# Fitting a helical minibinder to a methionine-rich site

How can a small helical protein cover a patch of flexible, oily side chains while also satisfying the arginines and exposed loop backbone around it? That is the problem posed by this site on a TfoX/Sxy family protein from Gemmobacter.

Target sequence: MAADPGLLELMRSDMADRQDVREQRMFGGMAFMVSGHMACGLMPRGAFYRVGRARQAEALALDGTAVMNVTRRPMPDFVELAADCMGEDAARLTLLDMALTHIATLPPR

Starting minibinder, 87 residues: MSPVEAARRAREAVERAIREGRELSPEELLEIVKSFMREHKEEMREIIEMGERGEVPDEDVSYVLELLMYLNMFGVITREEVDRLVA

Folding the sequences together gives this model.
Amino acid sequence: MAADPGLLELMRSDMADRQDVREQRMFGGMAFMVSGHMACGLMPRGAFYRVGRARQAEALALDGTAVMNVTRRPMPDFVELAADCMGEDAARLTLLDMALTHIATLPPR
Amino acid sequence: MSPVEAARRAREAVERAIREGRELSPEELLEIVKSFMREHKEEMREIIEMGERGEVPDEDVSYVLELLMYLNMFGVITREEVDRLVA
């Protein structure tokens, strides 16, 4: 199943004021790269955000979030936001801010 | 061989390695997947194309696509590198 084009446009809009975001195709969706790092992205089941291990528990307190698992393997830096919860601007934009803050702590690639 | 059968065999190879009592690093897992992609280039290319079209009717195909996503997210392989391996 392909990622929802409307949700993809929503995520583009969230980052429209930035000049340093590059879209990269991934398997099953689209990733948004900042400084060579995957900050967030979209799959059919929803968005994912690289908030970092230190803030993962904080991010999981937001409604509609879950630990991101791929092939039953948890992704410790990431949380996902369910597609049907992406309409909640507060949660979505909070997760985006966490991800961008985390990426800013990493050396550029 | 069909893409579905190839996906089943790839999943079995990965799961066998996990059952042999060790936590696989993303790099170790990548090497298993690369070996399989080299042996089954055409089938793996078809699996990837199924994912691009959103036509994933089989759980083994889904498993392989998610595994590639996992490896990509860990930064151990890029989409371009996979495309070259299955070219």
């Amino acid at each position: 199943m392909a990622a929802d084009p409307g949700l993809l446009e929503l995520m583009r809009s969230d980052m429209a004021d930035r000049q340093d975001v590059r879209e990269q195709r991934m398997f099953g969706g689209m990733a948004f790269m900042v400084s060579g790092h995957m900050a967030c992205g979209l799959m059919p089941r929803g968005a994912f955000y690289r908030v970092g291990r230190a803030r993962q528990a904080e991010a999981l307190a937001l409604d509609g979030t879950a630990v991101m698992n791929v092939t039953r393997r948890p992704m410790p830096d990431f949380v996902e936001l369910a597609a049907d919860c992406m309409g909640e601007d507060a949660a979505r934009l909070t997760l985006l801010d966490m991800a961008l803050t985390h990426i800013a702590t990493l050396p550029p690639r | 061989m069909s893409p579905v059968e190839a996906a089943r065999r790839a999943r079995e190879a990965v799961e066998r390695a996990i059952r042999e009592g060790r936590e696989l690093s993303p790099e170790e897992l990548l090497e298993i997947v690369k070996s399989f992609m080299r042996e089954h280039k055409e089938e793996m290319r078809e699996i990837i194309e199924m994912g691009e079209r959103g036509e994933v009717p089989d759980e083994d195909v889904s498993y392989v696509l998610e595994l590639l996503m996992y490896l990509n997210m860990f930064g151990v392989i890029t989409r371009e590198e996979v495309d070259r391996l299955v070219a």

All structures and outcomes described here come from computation, and none has been measured in the laboratory.

Binder helix 4 lies across the patch, which includes target M26, M38, M43, M68 and M75. Side chains from helices 3, 4 and 5 gather around target F27, while target R25 and R73 supply positive charge. Each mutant carries one swap in the binder and is compared with the reference, meaning the best design so far.

## Helix 4 and the loop before it

Binder Y63, on helix 4, rests against target T71, and the first mutant is Y63->E. It is flagged as probably binding far more loosely than the starting design. No reliable pose emerges, so there are no new contacts to inspect. Replacing an aromatic ring with a charge may cost packing against the target or within the binder.

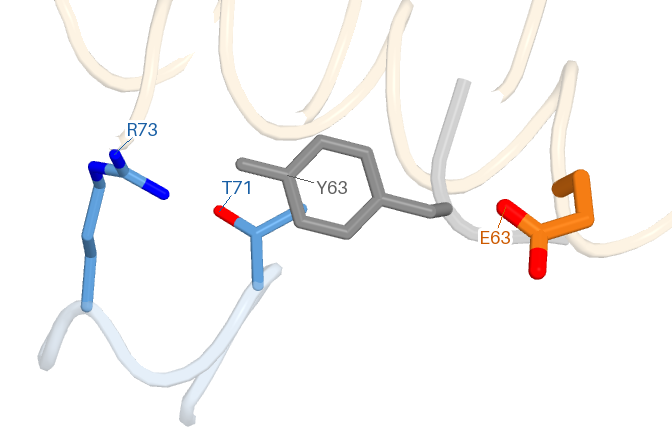
Y63->E laid onto the earlier pose near target T71 and R73, with the old side chain gray, the new one orange and target residues blue. Each close-up shows one of several predicted models, with close polar atoms joined by dashes; a bond that most other predictions lack is treated as absent in the text.

Farther along helix 4, F74->E replaces a ring that leans on target M75. Predicted affinity moves upward, and this mutant becomes the reference. E74 only grazes M75, while binder R79 gains a hydrogen bond to the backbone of target M26. Removing the ring may let the binder settle in a way that favors this bond.

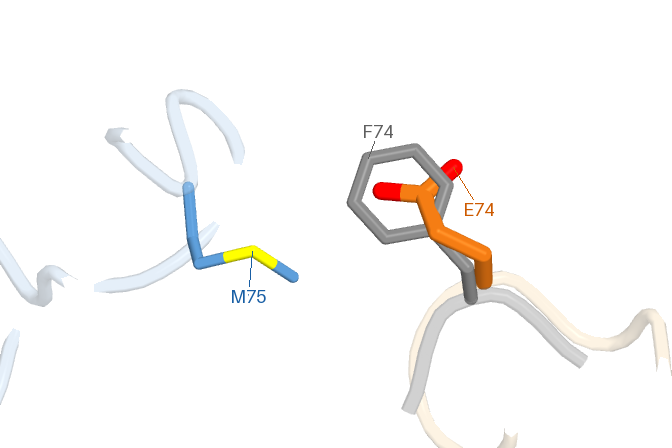
F74->E beside target M75.

Binder G54, in the loop before helix 4, shares a backbone hydrogen bond with target M1. The computed outcome of G54->L is a loss of binding. Leucine reaches target A2, A3 and P5, and other contacts form at target T71 and R73. However, binder E66 and R79 lose their hydrogen bonds to the target backbone, and binder M69 leaves target V70. The new packing apparently does not repay those losses.

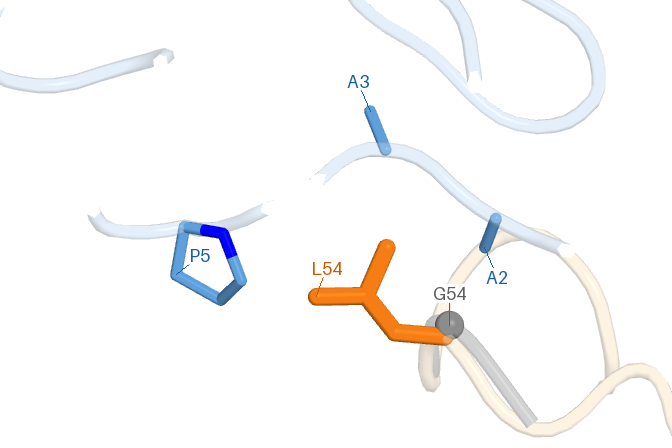
G54->L near target A2, A3 and P5, with the old binder laid onto the new pose.

E74->Y puts a ring where the reference's glutamate skims target M75. The model suggests that this leaves affinity lower than before. Tyrosine restores packing against M75, and binder Y63 meets target T71, but the bond from binder R79 to target M26 disappears. Both aromatic residues tried at position 74 go with the absence of that bond, which may matter more than covering M75.

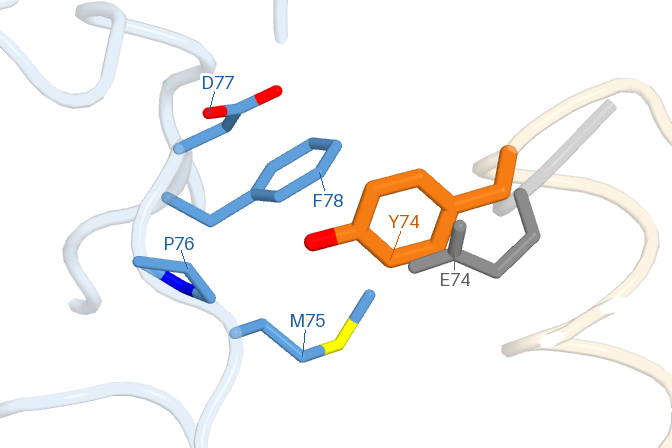
E74->Y with target M75, P76, D77 and F78.

Binder Y70 spreads across target V70, R73 and M75. Following Y70->I, predicted binding is reduced. Isoleucine keeps V70 and M75 but loses R73, and the pose shifts, adding scattered contacts while breaking the hydrogen bonds from binder G54 and E66. The long, flat tyrosine probably steadies this target loop better than a short, branched side chain can.

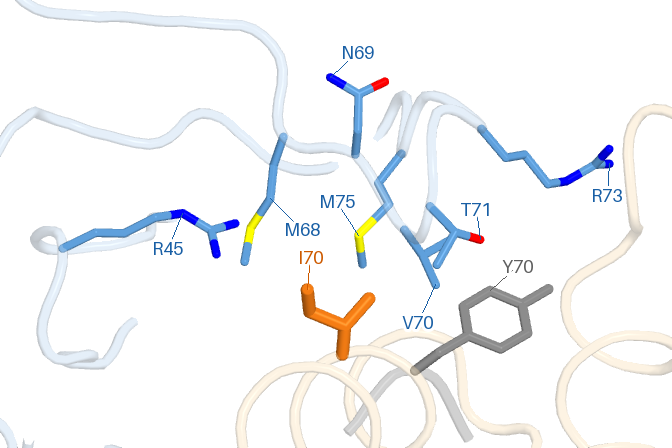
Y70->I among target residues including V70, T71, R73 and M75.

Binder M73 sits in a pocket lined by target M26, M38, F48, M68, M75 and F78. The M73->F mutant is predicted to bind more loosely than the reference. Phenylalanine touches the same lining, but binder N72 loses target F27 and binder R79 loses its backbone partner. A rigid ring may displace its surroundings where flexible methionine adapts to them.

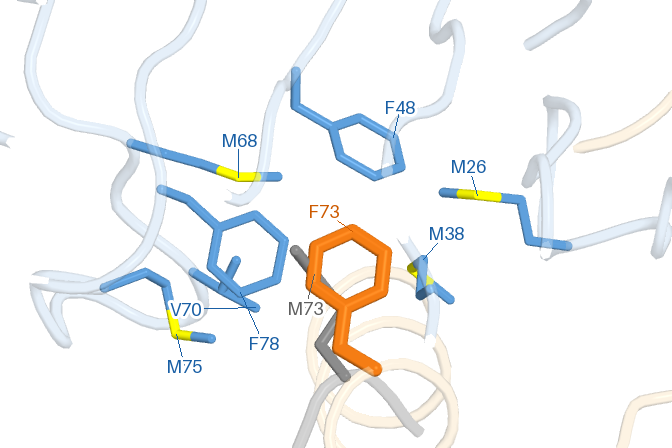
M73->F amid target M26, M38, F48, M68, M75 and F78.

## Around target R25 and F27

On helix 3, E52->R reverses the charge of a residue that forms a salt bridge with target R25. Modelled affinity drops steeply, and the mutant has no dependable pose. The likely cause is that an attraction has become a repulsion between two arginines.

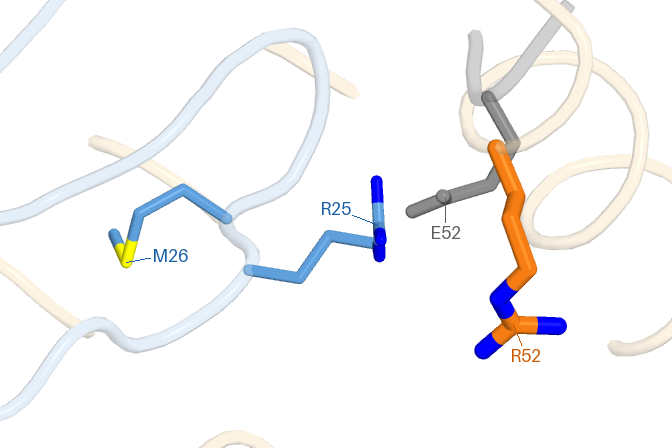
E52->R near target R25 and M26.

Binder M69 lies against target M26, M43 and V70. The computed result of M69->E is essentially no change, so the reference stays. Glutamate contacts target M26 and F27 and hydrogen-bonds to the backbone of F27 and G28. Elsewhere, binder Y70 gains target T71 and binder G54 loses its bond to target M1. The new polar bonds may roughly offset the lost contacts and the cost of stripping water from a carboxylate.

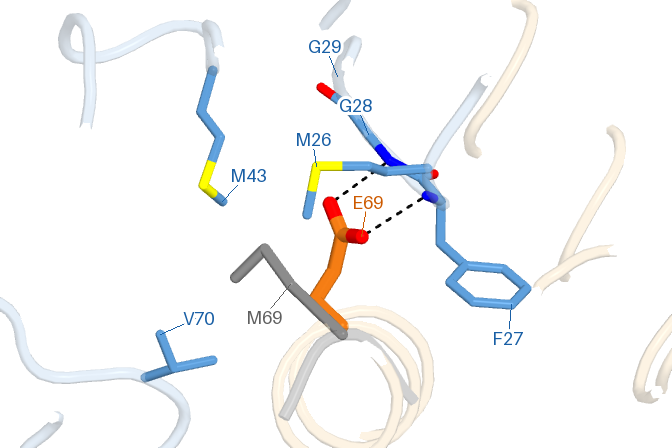
M69->E with target M26, F27, G28, M43 and V70.

On helix 5, R79 touches target R25 and F27 and bonds to the backbone of target M26, although it shares R25's positive charge. The model suggests that R79->L lowers affinity. Leucine keeps the packing and removes the repulsion, and binder M69 gains contact with F27, but the hydrogen bond is gone. That bond seems to be worth the price of a nearby like charge.

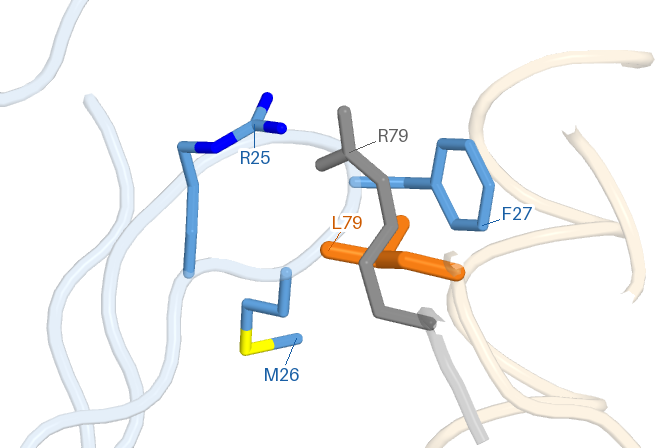
R79->L beside target R25, M26 and F27.

## Along the target loop from V70 to R73

Binder L29, on helix 2, just brushes target R73. Following L29->A, predicted binding is about the same, and the swap is not kept. Alanine lightly touches target T71 in a shifted pose. Binder I18 gains target T71 and R72, binder E52 trades its salt bridge for a bond to the backbone of target F27, and binder I48 and G54 lose contacts. These changes appear to cancel.

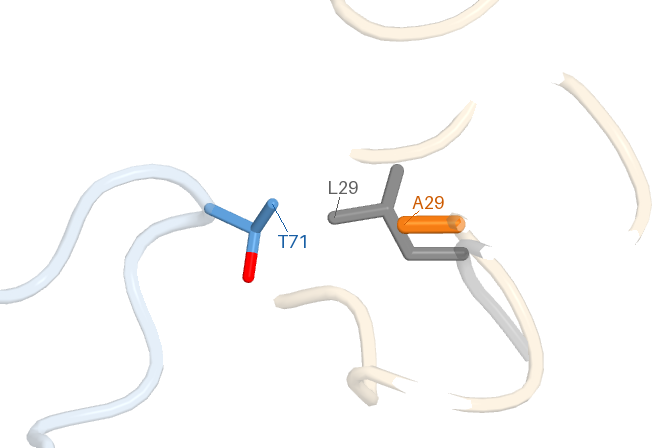
L29->A near target T71, with the old binder laid onto the new pose.

M69->T shortens the helix 4 side chain that spans target M26, M43 and V70. This mutant is flagged as probably tighter in the model and becomes the reference, now carrying F74->E/M69->T. Threonine retains only the contact with V70, so the contacts do not explain the gain. A compact residue might simply fit here with less strain.

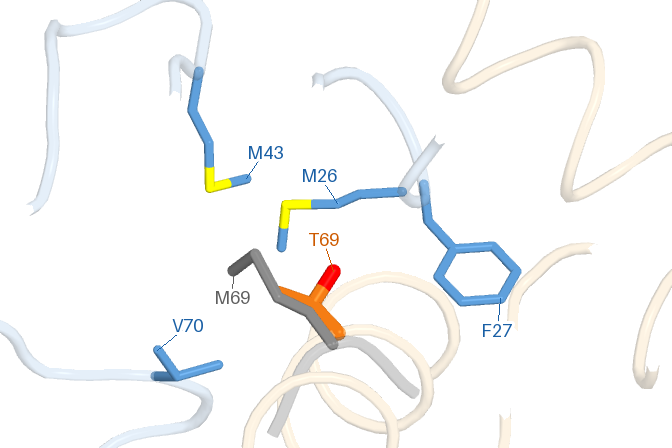
M69->T with target M26, F27, M43 and V70.

Binder E66 touches target T71 and hydrogen-bonds to its backbone. Under E66->P, expected affinity moves downward. Proline still touches T71 but cannot supply the bond. It also lacks the backbone NH used in helical hydrogen bonding, so strain in helix 4 may contribute.

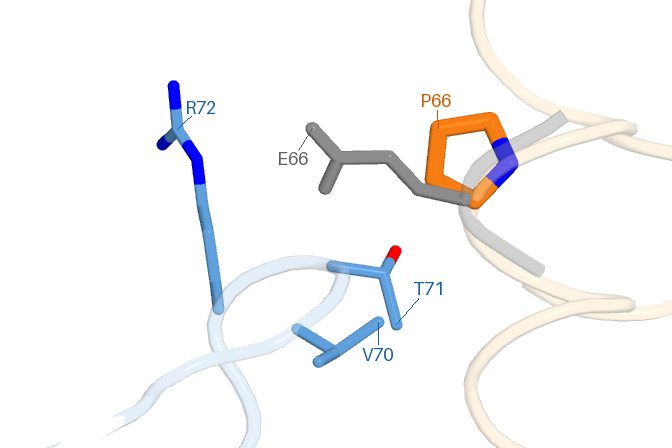
E66->P beside target V70, T71 and R72.

## The binder loop, helix 5 and the methionine pocket

In the present reference, binder G54 makes only glancing contact with target A2. The predicted outcome of G54->W is a large loss of binding. Tryptophan lies against target A2, A3, D4 and L42, yet, as with leucine, added contact does not help. The loop may need glycine's small size or its access to unusual backbone angles.

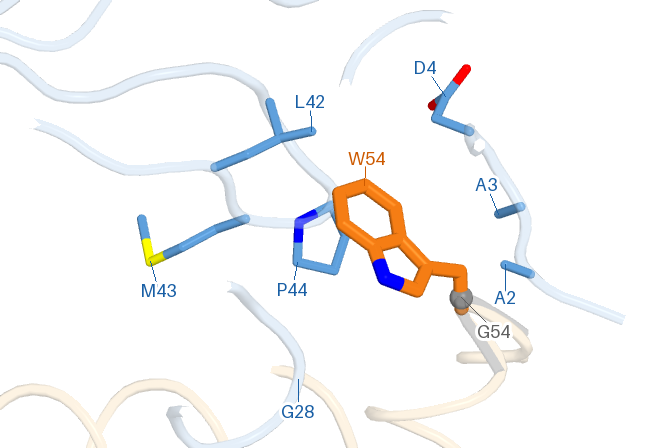
G54->W near target A2, A3, D4 and L42, with the old binder laid onto the new pose.

V82->I adds one carbon to a helix 5 residue that sits against target F27. The model puts affinity lower than before. Isoleucine touches the same ring, so the contacts offer no clear cause, although the space may already be snug with valine.

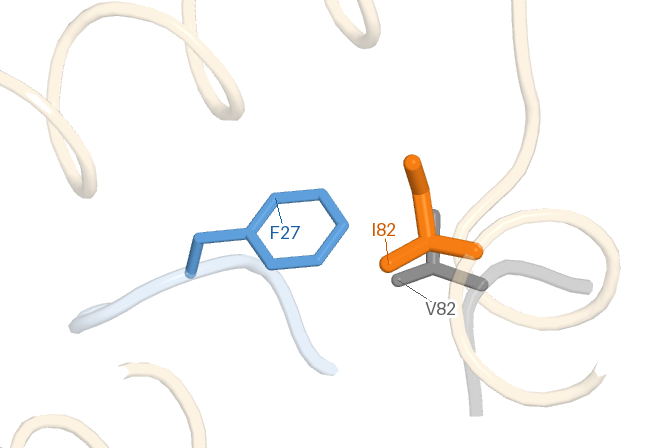
V82->I beside target F27.

Its neighbor, binder D83, scarcely reaches target R25. Following D83->E, computed binding is reduced. The longer side chain finds no stable partner on the target. Extra reach evidently does not guarantee a salt bridge, though so faint an original contact leaves the cause uncertain.

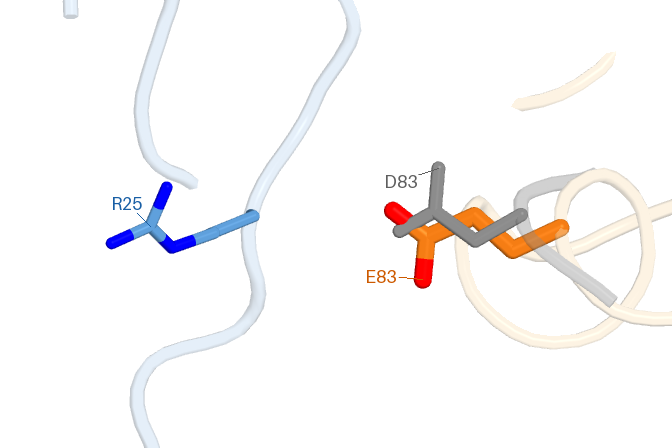
D83->E near target R25.

M73->H places a polar ring where methionine meets target M26, M38, F48, M68, M75 and F78. The prediction flags it as probably far looser than the reference. Histidine touches the same residues, while binder T69 loses target V70. Burying ring nitrogens among oily side chains is likely costly, on top of the shape problem suggested by phenylalanine.

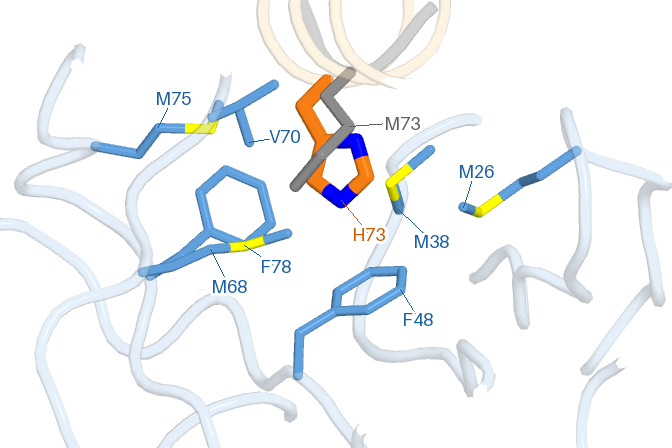
M73->H amid target M26, M38, F48, M68, M75 and F78.

## Near the target's arginines

On helix 1, I18 has only marginal contact with target R73. Under I18->L, predicted affinity hardly moves, and the reference is retained. Leucine's contact is just as faint, which suggests that the branching of this side chain matters little to the interface.

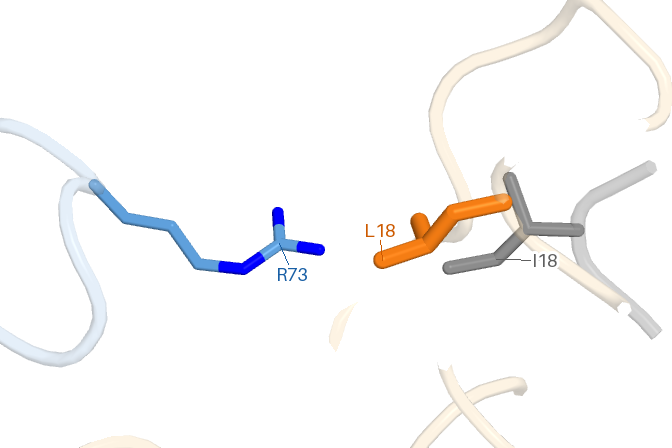
I18->L near target R73.

Binder E52 now forms its salt bridge with target R25, a hydrogen bond to the backbone of target G28, and a backbone-to-backbone bond with target M1. The computed outcome of E52->D is an improvement, and the swap joins the reference. Aspartate keeps R25 and M1, gives up G28, and adds a backbone bond with target A2. The shorter acid may preserve the charge pair while letting the two main chains align better.

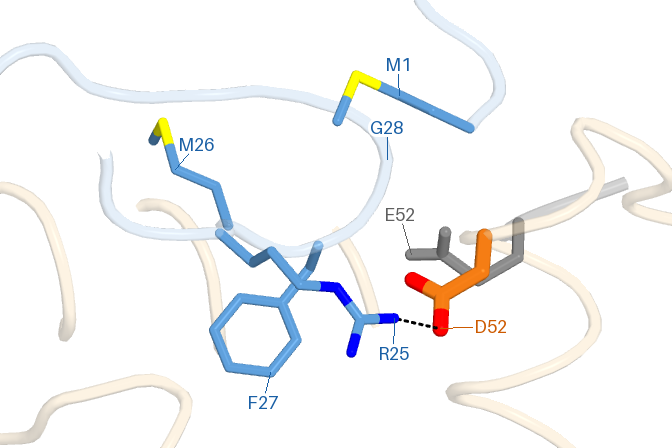
E52->D with target M1, R25, F27 and G28.

N72->Q lengthens a helix 4 amide that rests on target F27. The model suggests that affinity stays about where it was, so the swap is not carried forward. Glutamine hydrogen-bonds to target Q24 and the backbone of R25, and touches target M26, F27 and M38, while binder D52 loses its bond to target M1. That loss and the cost of ordering a longer side chain may absorb the benefit.

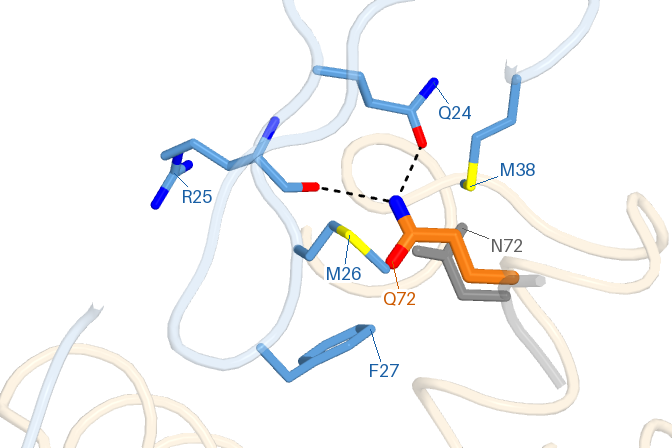
N72->Q with target Q24, R25, M26, F27 and M38.

## The whole interface

The best design carries E52->D/M69->T/F74->E. It is predicted to bind far better than the start, and its interface is modelled with confidence.

Final sequence: MSPVEAARRAREAVERAIREGRELSPEELLEIVKSFMREHKEEMREIIEMGDRGEVPDEDVSYVLELLTYLNMEGVITREEVDRLVA

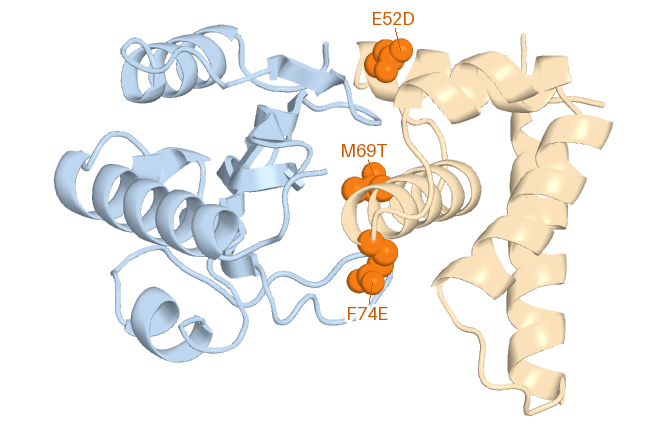
The final complex, with the target pale blue, the binder pale orange and the side chains of E52->D/M69->T/F74->E as orange spheres.

The predictions favor a flexible, nonpolar methionine at binder position 73 for the target's pocket, and tyrosine at 70 to lie along target V70, T71, R73 and M75. Binder I48, L68, N72, R79 and V82 enclose target F27, with valine preferred to isoleucine at 82 and either amide tolerated at 72. Beside this core, more packing is not always favored: compact threonine does best at 69, where it finally touches target M43 and V70, and glutamate does better at 74 than either aromatic residue tried.

For the polar rim, they favor an acid at binder position 52, preferably aspartate, to pair with target R25. They also favor binder E66 and R79, which bond to the backbone of target T71 and M26 respectively. The swaps to avoid are those that put a positive charge at 52, bulk at 54, glutamate at 63 or 83, proline at 66, or a ring, especially a polar one, at 73.